A tyrosine, with its broad aromatic ring, stands on a helix of the target, a Sel1 repeat family protein from Methanomassiliicoccales. That helix and a loop near the start of the chain form much of the site addressed here by a 115-residue nanobody. All structures shown, and all gains, losses and neutral effects, are computed rather than measured.

Target sequence: MPRIGDARSCIILGRMYWSGDGVPRDISFARALYYSAEISDDPSAVREMARMYEEGDCSTEDPVRARELMLRADELEIAALRKTERGKAAAE

Starting binder: EVQLVESGGGLVQAGESLRLSCAASGSTSSIILMGWYRQPPGKQREGVAAIIADRLVMYAESVKGRFAISKANAKNTVYLQMNSLRPEDTAVYYCKVLTDTDPYWGQGTQVTVSS

This is the structural model for those sequences.
Amino acid sequence: MPRIGDARSCIILGRMYWSGDGVPRDISFARALYYSAEISDDPSAVREMARMYEEGDCSTEDPVRARELMLRADELEIAALRKTERGKAAAE
Amino acid sequence: EVQLVESGGGLVQAGESLRLSCAASGSTSSIILMGWYRQPPGKQREGVAAIIADRLVMYAESVKGRFAISKANAKNTVYLQMNSLRPEDTAVYYCKVLTDTDPYWGQGTQVTVSS
């Protein structure tokens, strides 16, 4: 049975396979891991993916994709803040 | 070349379940990811779940605990079991396959959840 992963683990493994760090290099598998990490609603993971694409860090440089992911990360953080503001208002 | 055939969509009421299927054919030996994406009305396509190398599954947070992805390797078929459906799950659901060279998409299957 496959294990349930998380975005941060997928990014770590993806970087290892992209560079061949401790494993035989496998760009296709690294790409699959990155695609899976982008499913995440974790803004810090999404923002890390965005920086990787912006700089070509263990990835092919893709500034358009980087901008899309950075915007999504901002949206996720805003949604989290709105939840917190609602909680404060309710407690007053 | 990979061809994808999706099935299992339909109209259901909130709280009910559906099971989607996506059968892959053609050059399937190089498949490394099979998954599901969805496009809600008026919104961009978003990821739902994926299986990577038969080792790892990923879920969007909004579906964790309600949806389960699985794969029948002998049939090259990926499934999405959707339980406790909500109106916000209404979307066209697309099967996605990633080979070592290219992504492939299904034609999409409509899922409509009425309240």
């Amino acid at each position: 049975m496959p294990r349930i992963g998380d975005a941060r683990s997928c990014i770590i493994l993806g970087r290892m396979y992209w560079s061949g760090d401790g494993v035989p290099r496998d760009i296709s598998f690294a790409r699959a891991l990155y695609y899976s990490a982008e499913i995440s609603d974790d803004p810090s993971a999404v923002r890390e993916m965005a920086r990787m694409y912006e700089e070509g860090d263990c990835s092919t440089e893709d500034p358009v994709r980087a901008r899309e992911l950075m915007l999504r990360a901002d949206e996720l953080e805003i949604a989290a803040l709105r939840k917190t503001e609602r909680g404060k208002a309710a407690a007053e | 070349e990979v061809q994808l055939v999706e099935s299992g969509g339909g109209l259901v009421q909130a709280g009910e379940s559906l099971r989607l299927s996506c059968a892959a054919s053609g050059s399937t030996s190089s498949i490394i990811l099979m998954g599901w994406y969805r496009q809600p009305p008026g919104k961009q396509r978003e990821g739902v779940a994926a299986i990577i190398a038969d080792r790892l599954v990923m879920y969007a947070e909004s579906v964790k605990g309600r949806f389960a992805i699985s794969k029948a390797n002998a049939k090259n078929t990926v499934y999405l079991q959707m339980n406790s459906l909500r109106p916000e799950d209404t979307a066209v659901y697309y099967c996605k396959v990633l080979t070592d060279t290219d992504p492939y998409w299904g034609q999409g299957t409509q899922v409509t959840v009425s309240s």

Numbering is sequential along each chain, not by an antibody scheme, and every substitution is in the binder. At the outset, the binder's CDR2 loop pairs with the backbone of target Arg3 and Gly5, while CDR1 and CDR3 lie against the helix bearing target Tyr35.

## Step 1: Ile32Asn and Arg55Tyr

Binder Ile32 rests on target Ser28 and Ala32, and binder Arg55 makes a backbone hydrogen bond with target Arg3. Together, Ile32Asn and Arg55Tyr leave the predicted hold on the target tighter than at the start. Asn32 only grazes the helix and Tyr55 keeps the backbone bond, while binder Leu98 and Asp100 gain packing on target Arg31 and Ser28, respectively. Neither substitution can be credited alone, and both are carried forward.

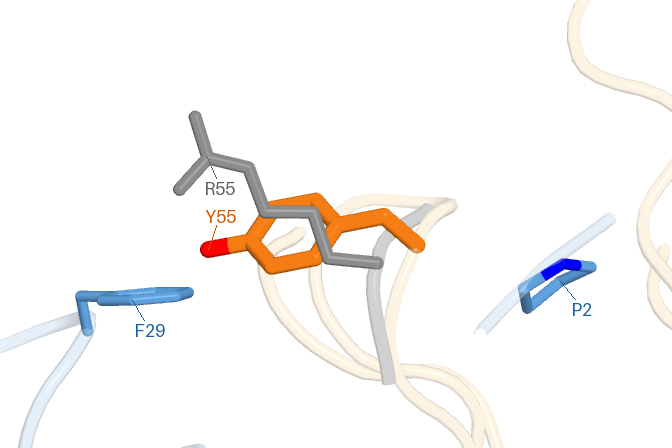
Arg55Tyr near target Pro2 and Phe29, with the old side chain gray, the new one orange and target residues blue. The close-ups each come from a single predicted structure, whose polar contacts are dashed; the text follows the consensus of the predictions, so the two can differ.

## Step 2: Val57Thr

Binder Val57 packs against target Pro2 and Ile4 and pairs its backbone with Arg3 and Gly5. Judged against the running best, Val57Thr confers greatly diminished predicted binding. No reliable pose emerges. Threonine has nearly valine's shape, so the likely cost is a hydroxyl in nonpolar surroundings.

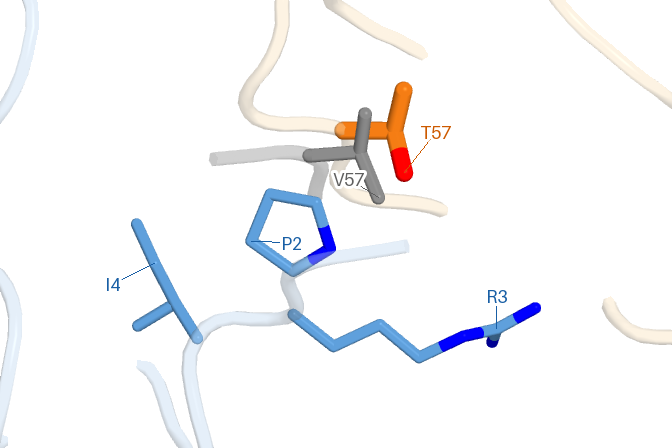
Val57Thr beside target Pro2, Arg3 and Ile4.

## Step 3: Ile52Leu and Leu56Phe

Binder Ile52 touches target Phe29 and Ser36, and binder Leu56 touches target Arg3 and Gly5. With Ile52Leu and Leu56Phe, the modelled binder may well bind much as before. Leu52 meets target Phe29, Ala32 and Leu33, and Phe56 reaches Gly5, Cys10, Leu33 and Ser36. The added packing may be offset by losses, including binder Tyr55's backbone bond. Neither substitution is kept.

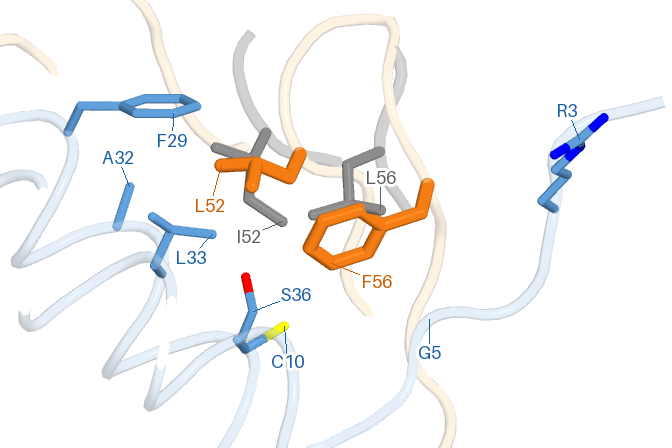
Ile52Leu and Leu56Phe among target Gly5, Cys10, Phe29, Leu33 and Ser36.

## Step 4: Leu56Ala

Binder Leu56 again starts against target Arg3 and Gly5. If Leu56Ala is introduced, binding is expected to stay about the same. Alanine scarcely reaches the target loop and binder Tyr55 loses its backbone bond, but Tyr55 and Ile52 find new packing. Bulk at position 56 appears dispensable, though the running best retains leucine.

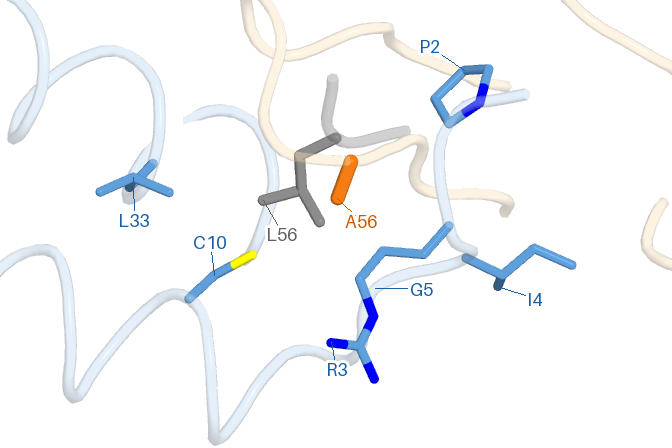
Leu56Ala near target Pro2, Arg3 and Gly5.

## Step 5: Ile52Val and Leu56Glu

Binder Ile52 lies on target Phe29 and Ser36, and binder Leu56 on target Arg3 and Gly5. Ile52Val and Leu56Glu leave the computed hold far looser than that of the running best. The binder finds no dependable placement. A carboxylate near target Cys10 and Leu33 may be hard to accommodate, but the shorter valine could also be responsible.

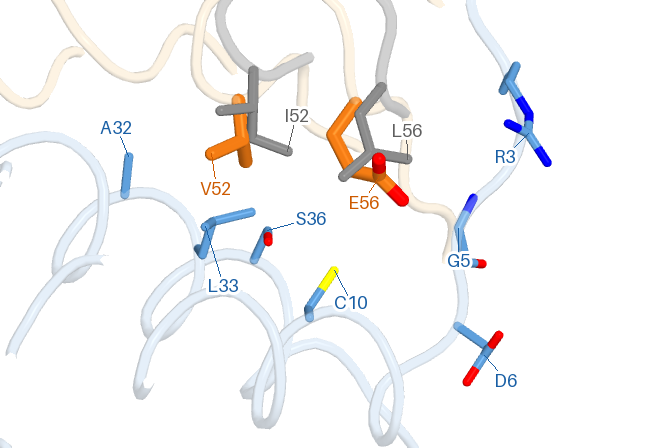
Ile52Val and Leu56Glu, laid onto the earlier pose, near target Arg3, Cys10 and Leu33.

## Step 6: Leu33Tyr

Binder Leu33 contacts target Ala32 and Ser36. Against the running best, Leu33Tyr confers improved predicted binding. The new ring packs on target Ala32 and Tyr35, binder Asn32 gains hydrogen bonds to target Ser28, and binder Tyr37 gains one to target Glu38. A broad aromatic face probably suits this helix surface better than a branched chain. Tyr33 joins the running best.

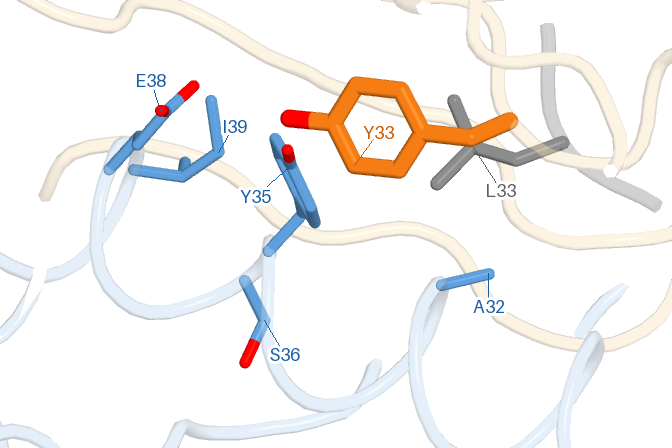
Leu33Tyr beside target Ala32, Tyr35 and Ser36.

## Step 7: Tyr33Arg

Binder Tyr33 now covers target Ala32 and Tyr35. With Tyr33Arg, the binder is predicted to bind far less avidly. The complex has no trustworthy pose. Arginine gives up the ring and may bring positive charge too close to target Arg31.

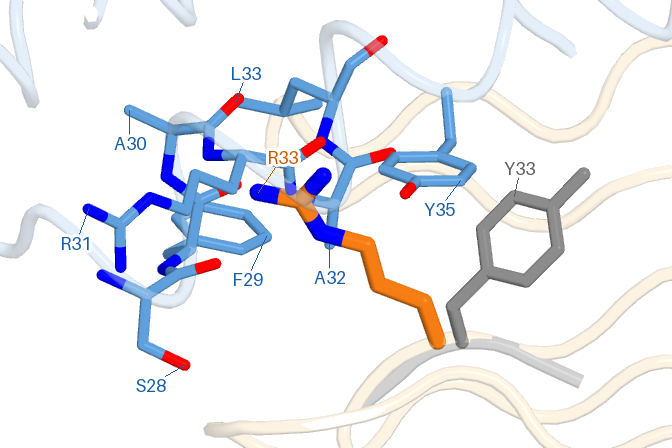
Tyr33Arg, laid onto the earlier pose, near target Arg31, Ala32 and Tyr35.

## Step 8: Ala50Arg and Tyr55Gln

Binder Ala50 sits against target Ile39, and binder Tyr55 bonds to the backbone of target Arg3. If Ala50Arg and Tyr55Gln are introduced, binding is expected to weaken sharply. No convincing pose remains. A long, charged side chain could crowd the space that alanine fills, although the two effects are not separated.

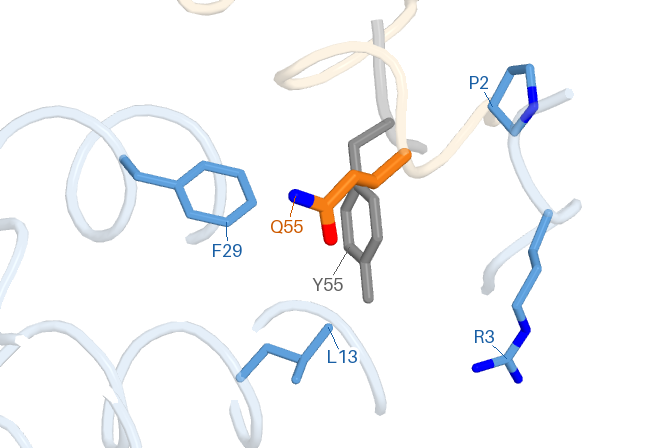
Tyr55Gln near target Arg3, Leu13 and Phe29.

## Step 9: Ile51Ala and Leu98Ile

Binder Ile51 touches target Pro2, and binder Leu98 touches target Ala32 and Tyr35. Ile51Ala and Leu98Ile leave the predicted hold about as it was. Ala51 makes no lasting contact, Ile98 keeps only target Tyr35, and binder Asn32 loses its bond to the backbone of target Ser28. The lost contacts seem to matter little, and the pair is not adopted.

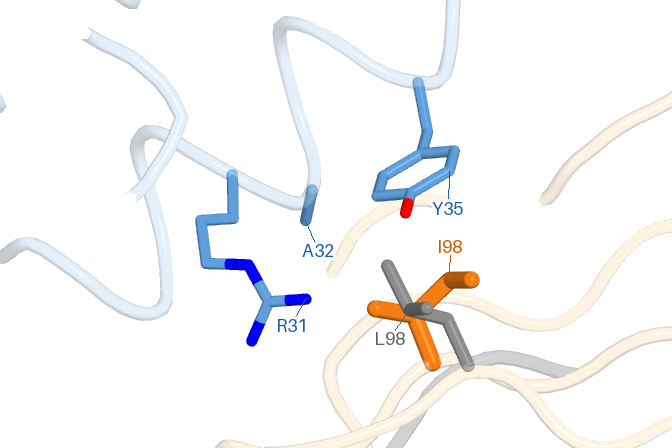
Leu98Ile beside target Arg31, Ala32 and Tyr35.

## Step 10: Met58Ser

Binder Met58 spans target Gly5, Asp6, Ser36 and Ile39. Judged against the running best, Met58Ser confers much weaker computed binding. The variant cannot be placed with confidence. Serine is presumably too short and polar to fill the space between the target's loop and helix.

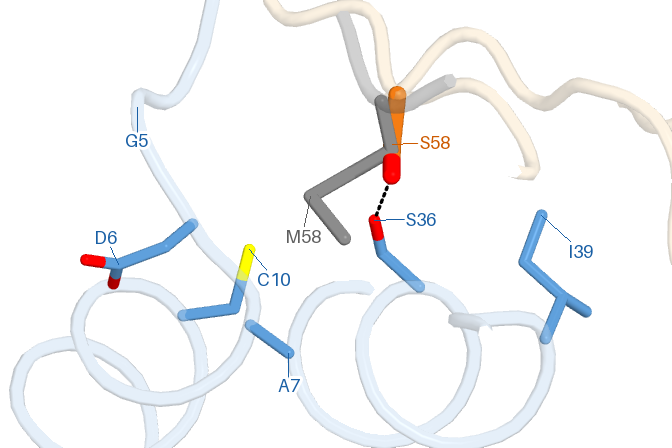
Met58Ser among target Gly5, Asp6, Ser36 and Ile39.

## Step 11: Tyr33Gln and Leu98Met

Binder Tyr33 and Leu98 both lean on target Ala32 and Tyr35. With Tyr33Gln and Leu98Met, the modelled binder may well bind far less avidly. Gln33 hydrogen-bonds to target Ser36 and Met98 retains target Tyr35, but the bonds from binder Asn32 and Tyr37 disappear. One new polar contact seems poor compensation for the ring, though methionine may share the blame.

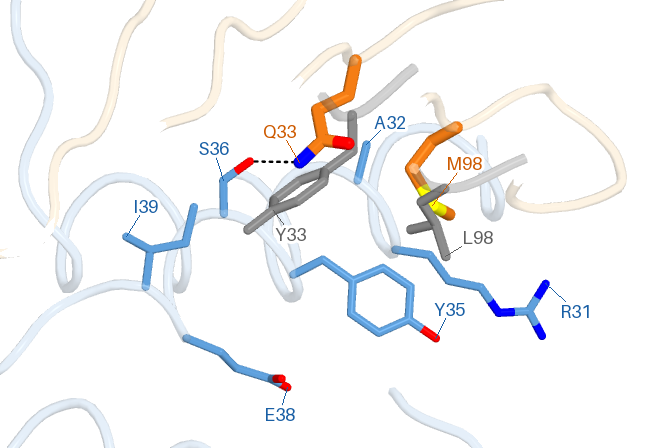
Tyr33Gln and Leu98Met near target Ala32, Tyr35 and Ser36.

## Step 12: Tyr55Glu

Binder Tyr55 engages target Arg3 backbone to backbone. If Tyr55Glu is introduced, predicted binding stays about the same. Glutamate makes the same bond, which may explain why such a different side chain is tolerated. The running best keeps tyrosine.

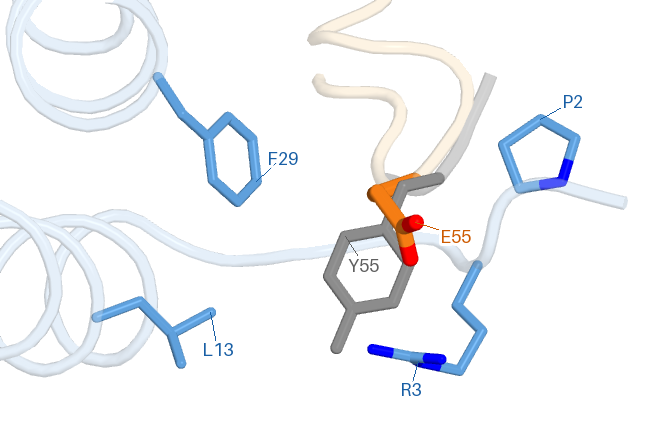
Tyr55Glu near target Pro2, Arg3, Leu13 and Phe29.

## Step 13: Leu56Gln and Tyr59Val

Binder Leu56 packs on target Arg3, while binder Tyr59 brushes target Ile4 and Ile39. Leu56Gln and Tyr59Val leave the computed hold looser than that of the running best. Both new side chains make only glancing contact, and binder Val57 loses target Ile4. Since alanine is tolerated at 56, added polarity there or the smaller residue at 59 is a likelier cause than the loss of leucine's bulk.

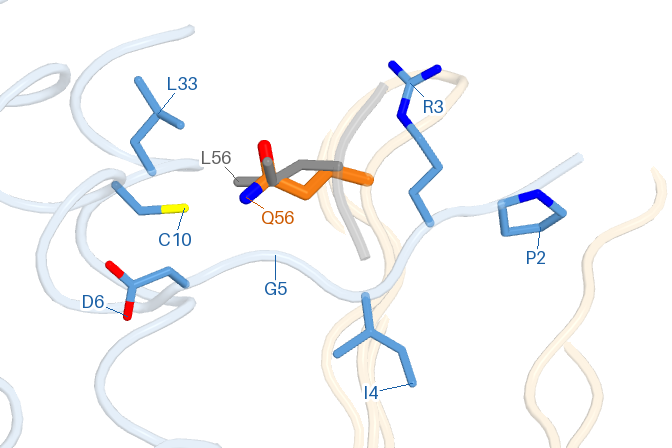
Leu56Gln near target Arg3, Gly5, Cys10 and Leu33.

## Step 14: Tyr55Phe and Leu98Phe

Binder Tyr55 bonds to the backbone of target Arg3, and binder Leu98 rests on target Ala32 and Tyr35. Against the running best, Tyr55Phe and Leu98Phe confer diminished predicted binding. Phe55 keeps the bond and adds target Phe29. Phe98 touches only target Tyr35, which binder Lys96 no longer packs against. These small shifts do not clearly explain the decline.

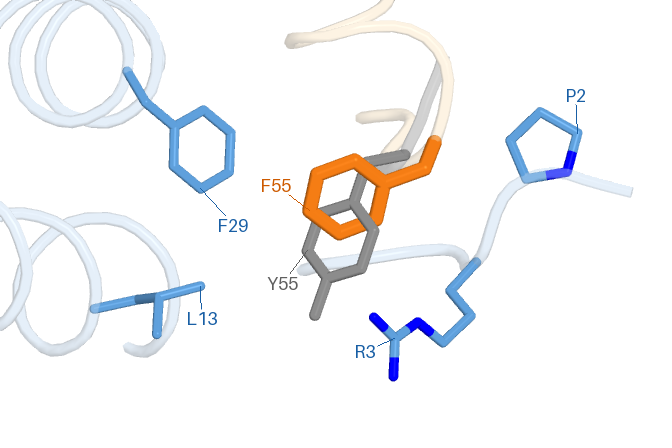
Tyr55Phe near target Arg3, Leu13 and Phe29.

## Step 15: Leu98Tyr

Binder Leu98 offers target Ala32 and Tyr35 a purely nonpolar surface. With Leu98Tyr, the binder is predicted to bind far more avidly. Tyr98 packs on target Tyr35 and Glu38 and hydrogen-bonds to Glu38 and Arg65. A tyrosine hydroxyl can both donate and accept, which suits this charged pair. Phenylalanine lacks that group, so the hydroxyl probably matters, although Phe98 is seen only alongside another substitution. Tyr98 is carried forward.

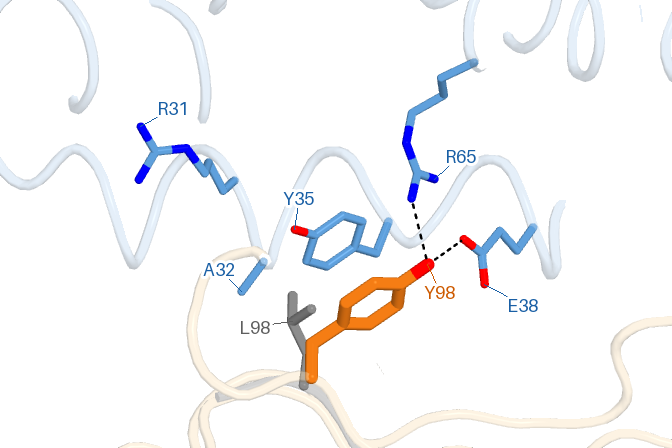
Leu98Tyr beside target Tyr35, Glu38 and Arg65.

## Step 16: Tyr33His and Tyr59Trp

In the new running best, binder Tyr33 packs on target Tyr35 and binder Tyr59 on target Ile4. If Tyr33His and Tyr59Trp are introduced, binding is expected to weaken. His33 touches target Ala32 and Tyr35 and bonds to the Ala32 backbone, while Trp59 keeps Ile4. The contacts offer no clear reason, though histidine's smaller, more polar ring may be an imperfect replacement.

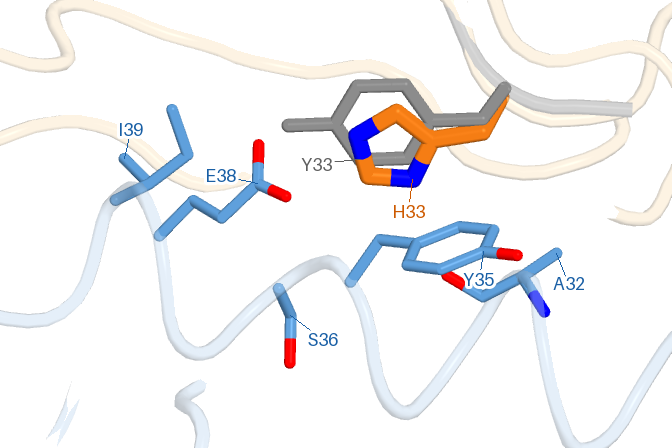
Tyr33His near target Ala32, Tyr35 and Ser36.

## Step 17: Tyr55Arg and Tyr98Leu

Binder Tyr55 now packs on target Leu13 and Phe29 besides bonding to Arg3, and binder Tyr98 engages target Tyr35, Glu38 and Arg65. Tyr55Arg and Tyr98Leu, both reversions, leave the predicted hold far looser. Arg55 loses target Leu13, and Leu98 falls back on target Arg31, Ala32 and Tyr35. Given step 15, losing the bonds to Glu38 and Arg65 probably accounts for much of the drop.

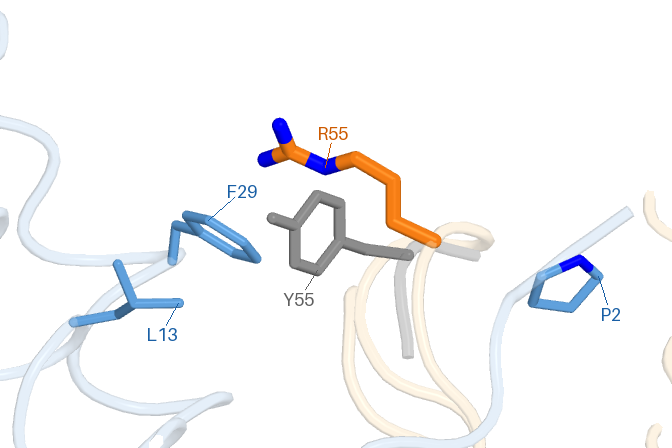
Tyr55Arg near target Pro2, Leu13 and Phe29.

## Step 18: Tyr33Leu

Binder Tyr33 lies against target Tyr35. Judged against the running best, the reversion Tyr33Leu confers greatly diminished modelled binding. Leucine only skims the helix, and binder Tyr37 loses its packing and hydrogen bond with target Glu38. This mirrors step 6 and suggests that the ring also helps seat its neighbours.

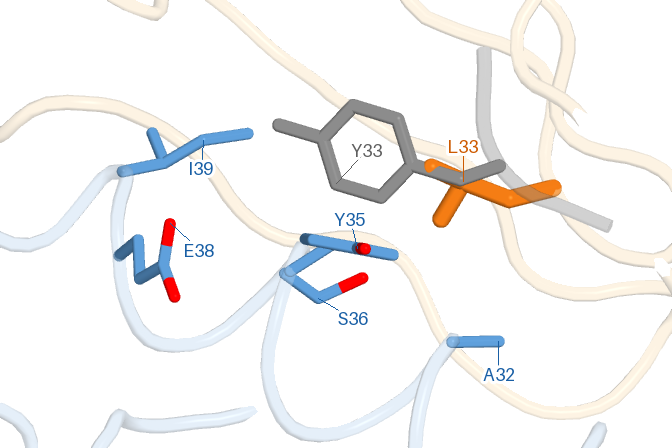
Tyr33Leu near target Ala32, Tyr35 and Glu38.

## Step 19: Tyr33Glu

The starting point is again binder Tyr33 on target Tyr35. With Tyr33Glu, the modelled binder may well bind less avidly. Glu33 forms a salt bridge with target Arg31, but the binder adopts a different pose. The charge pair apparently does not make up for the arrangement that tyrosine supports.

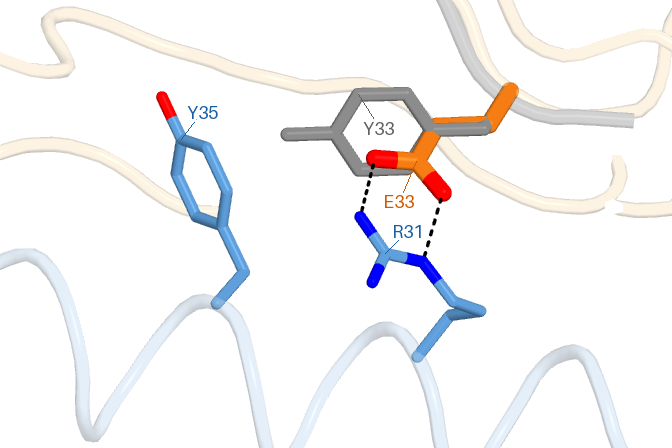
Tyr33Glu near target Arg31 and Tyr35, with the old binder laid onto the new pose.

## What the target wants

The overall best is the design from step 15, carrying Ile32Asn, Leu33Tyr, Arg55Tyr and Leu98Tyr. Its predicted binding is far better than that of the starting binder, and its interface is modelled with confidence.

Final binder: EVQLVESGGGLVQAGESLRLSCAASGSTSSINYMGWYRQPPGKQREGVAAIIADYLVMYAESVKGRFAISKANAKNTVYLQMNSLRPEDTAVYYCKVYTDTDPYWGQGTQVTVSS

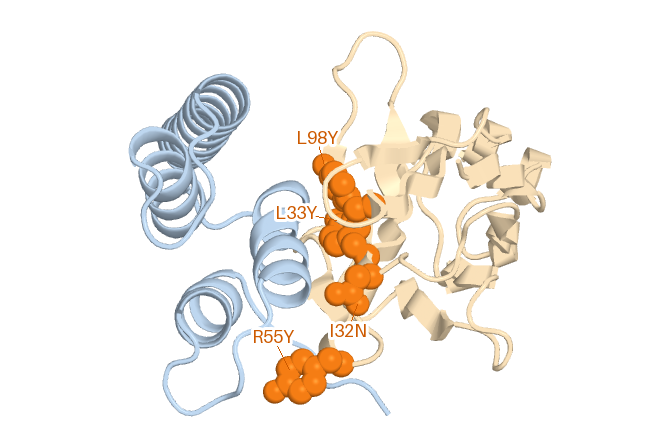
The final complex, with the target pale blue, the binder pale orange and side chains that differ from the start as orange spheres.

On the helix, the predictions favor two binder tyrosines against target Tyr35. Tyr33 supplies a broad ring, and Tyr98 adds hydrogen bonds to target Glu38 and Arg65. Around them, binder Tyr37 and Lys96 also engage target Glu38, and binder Asp100 forms a salt bridge with target Arg31.

At the target's opening loop, the predictions favor backbone pairing supported by nonpolar side chains: binder Val57 against target Pro2 and Ile4, and the long Met58 reaching across to target Ser36 and Ile39. Binder positions 55 and 56 are more forgiving, accepting glutamate and alanine respectively.

The predictions argue against small polar residues at binder positions 57 and 58, and against giving up either tyrosine at 33 or 98, even for a new salt bridge at 33. With less certainty, because the evidence comes from paired substitutions, they also disfavor a bulky charge at 50 and polar side chains at 56.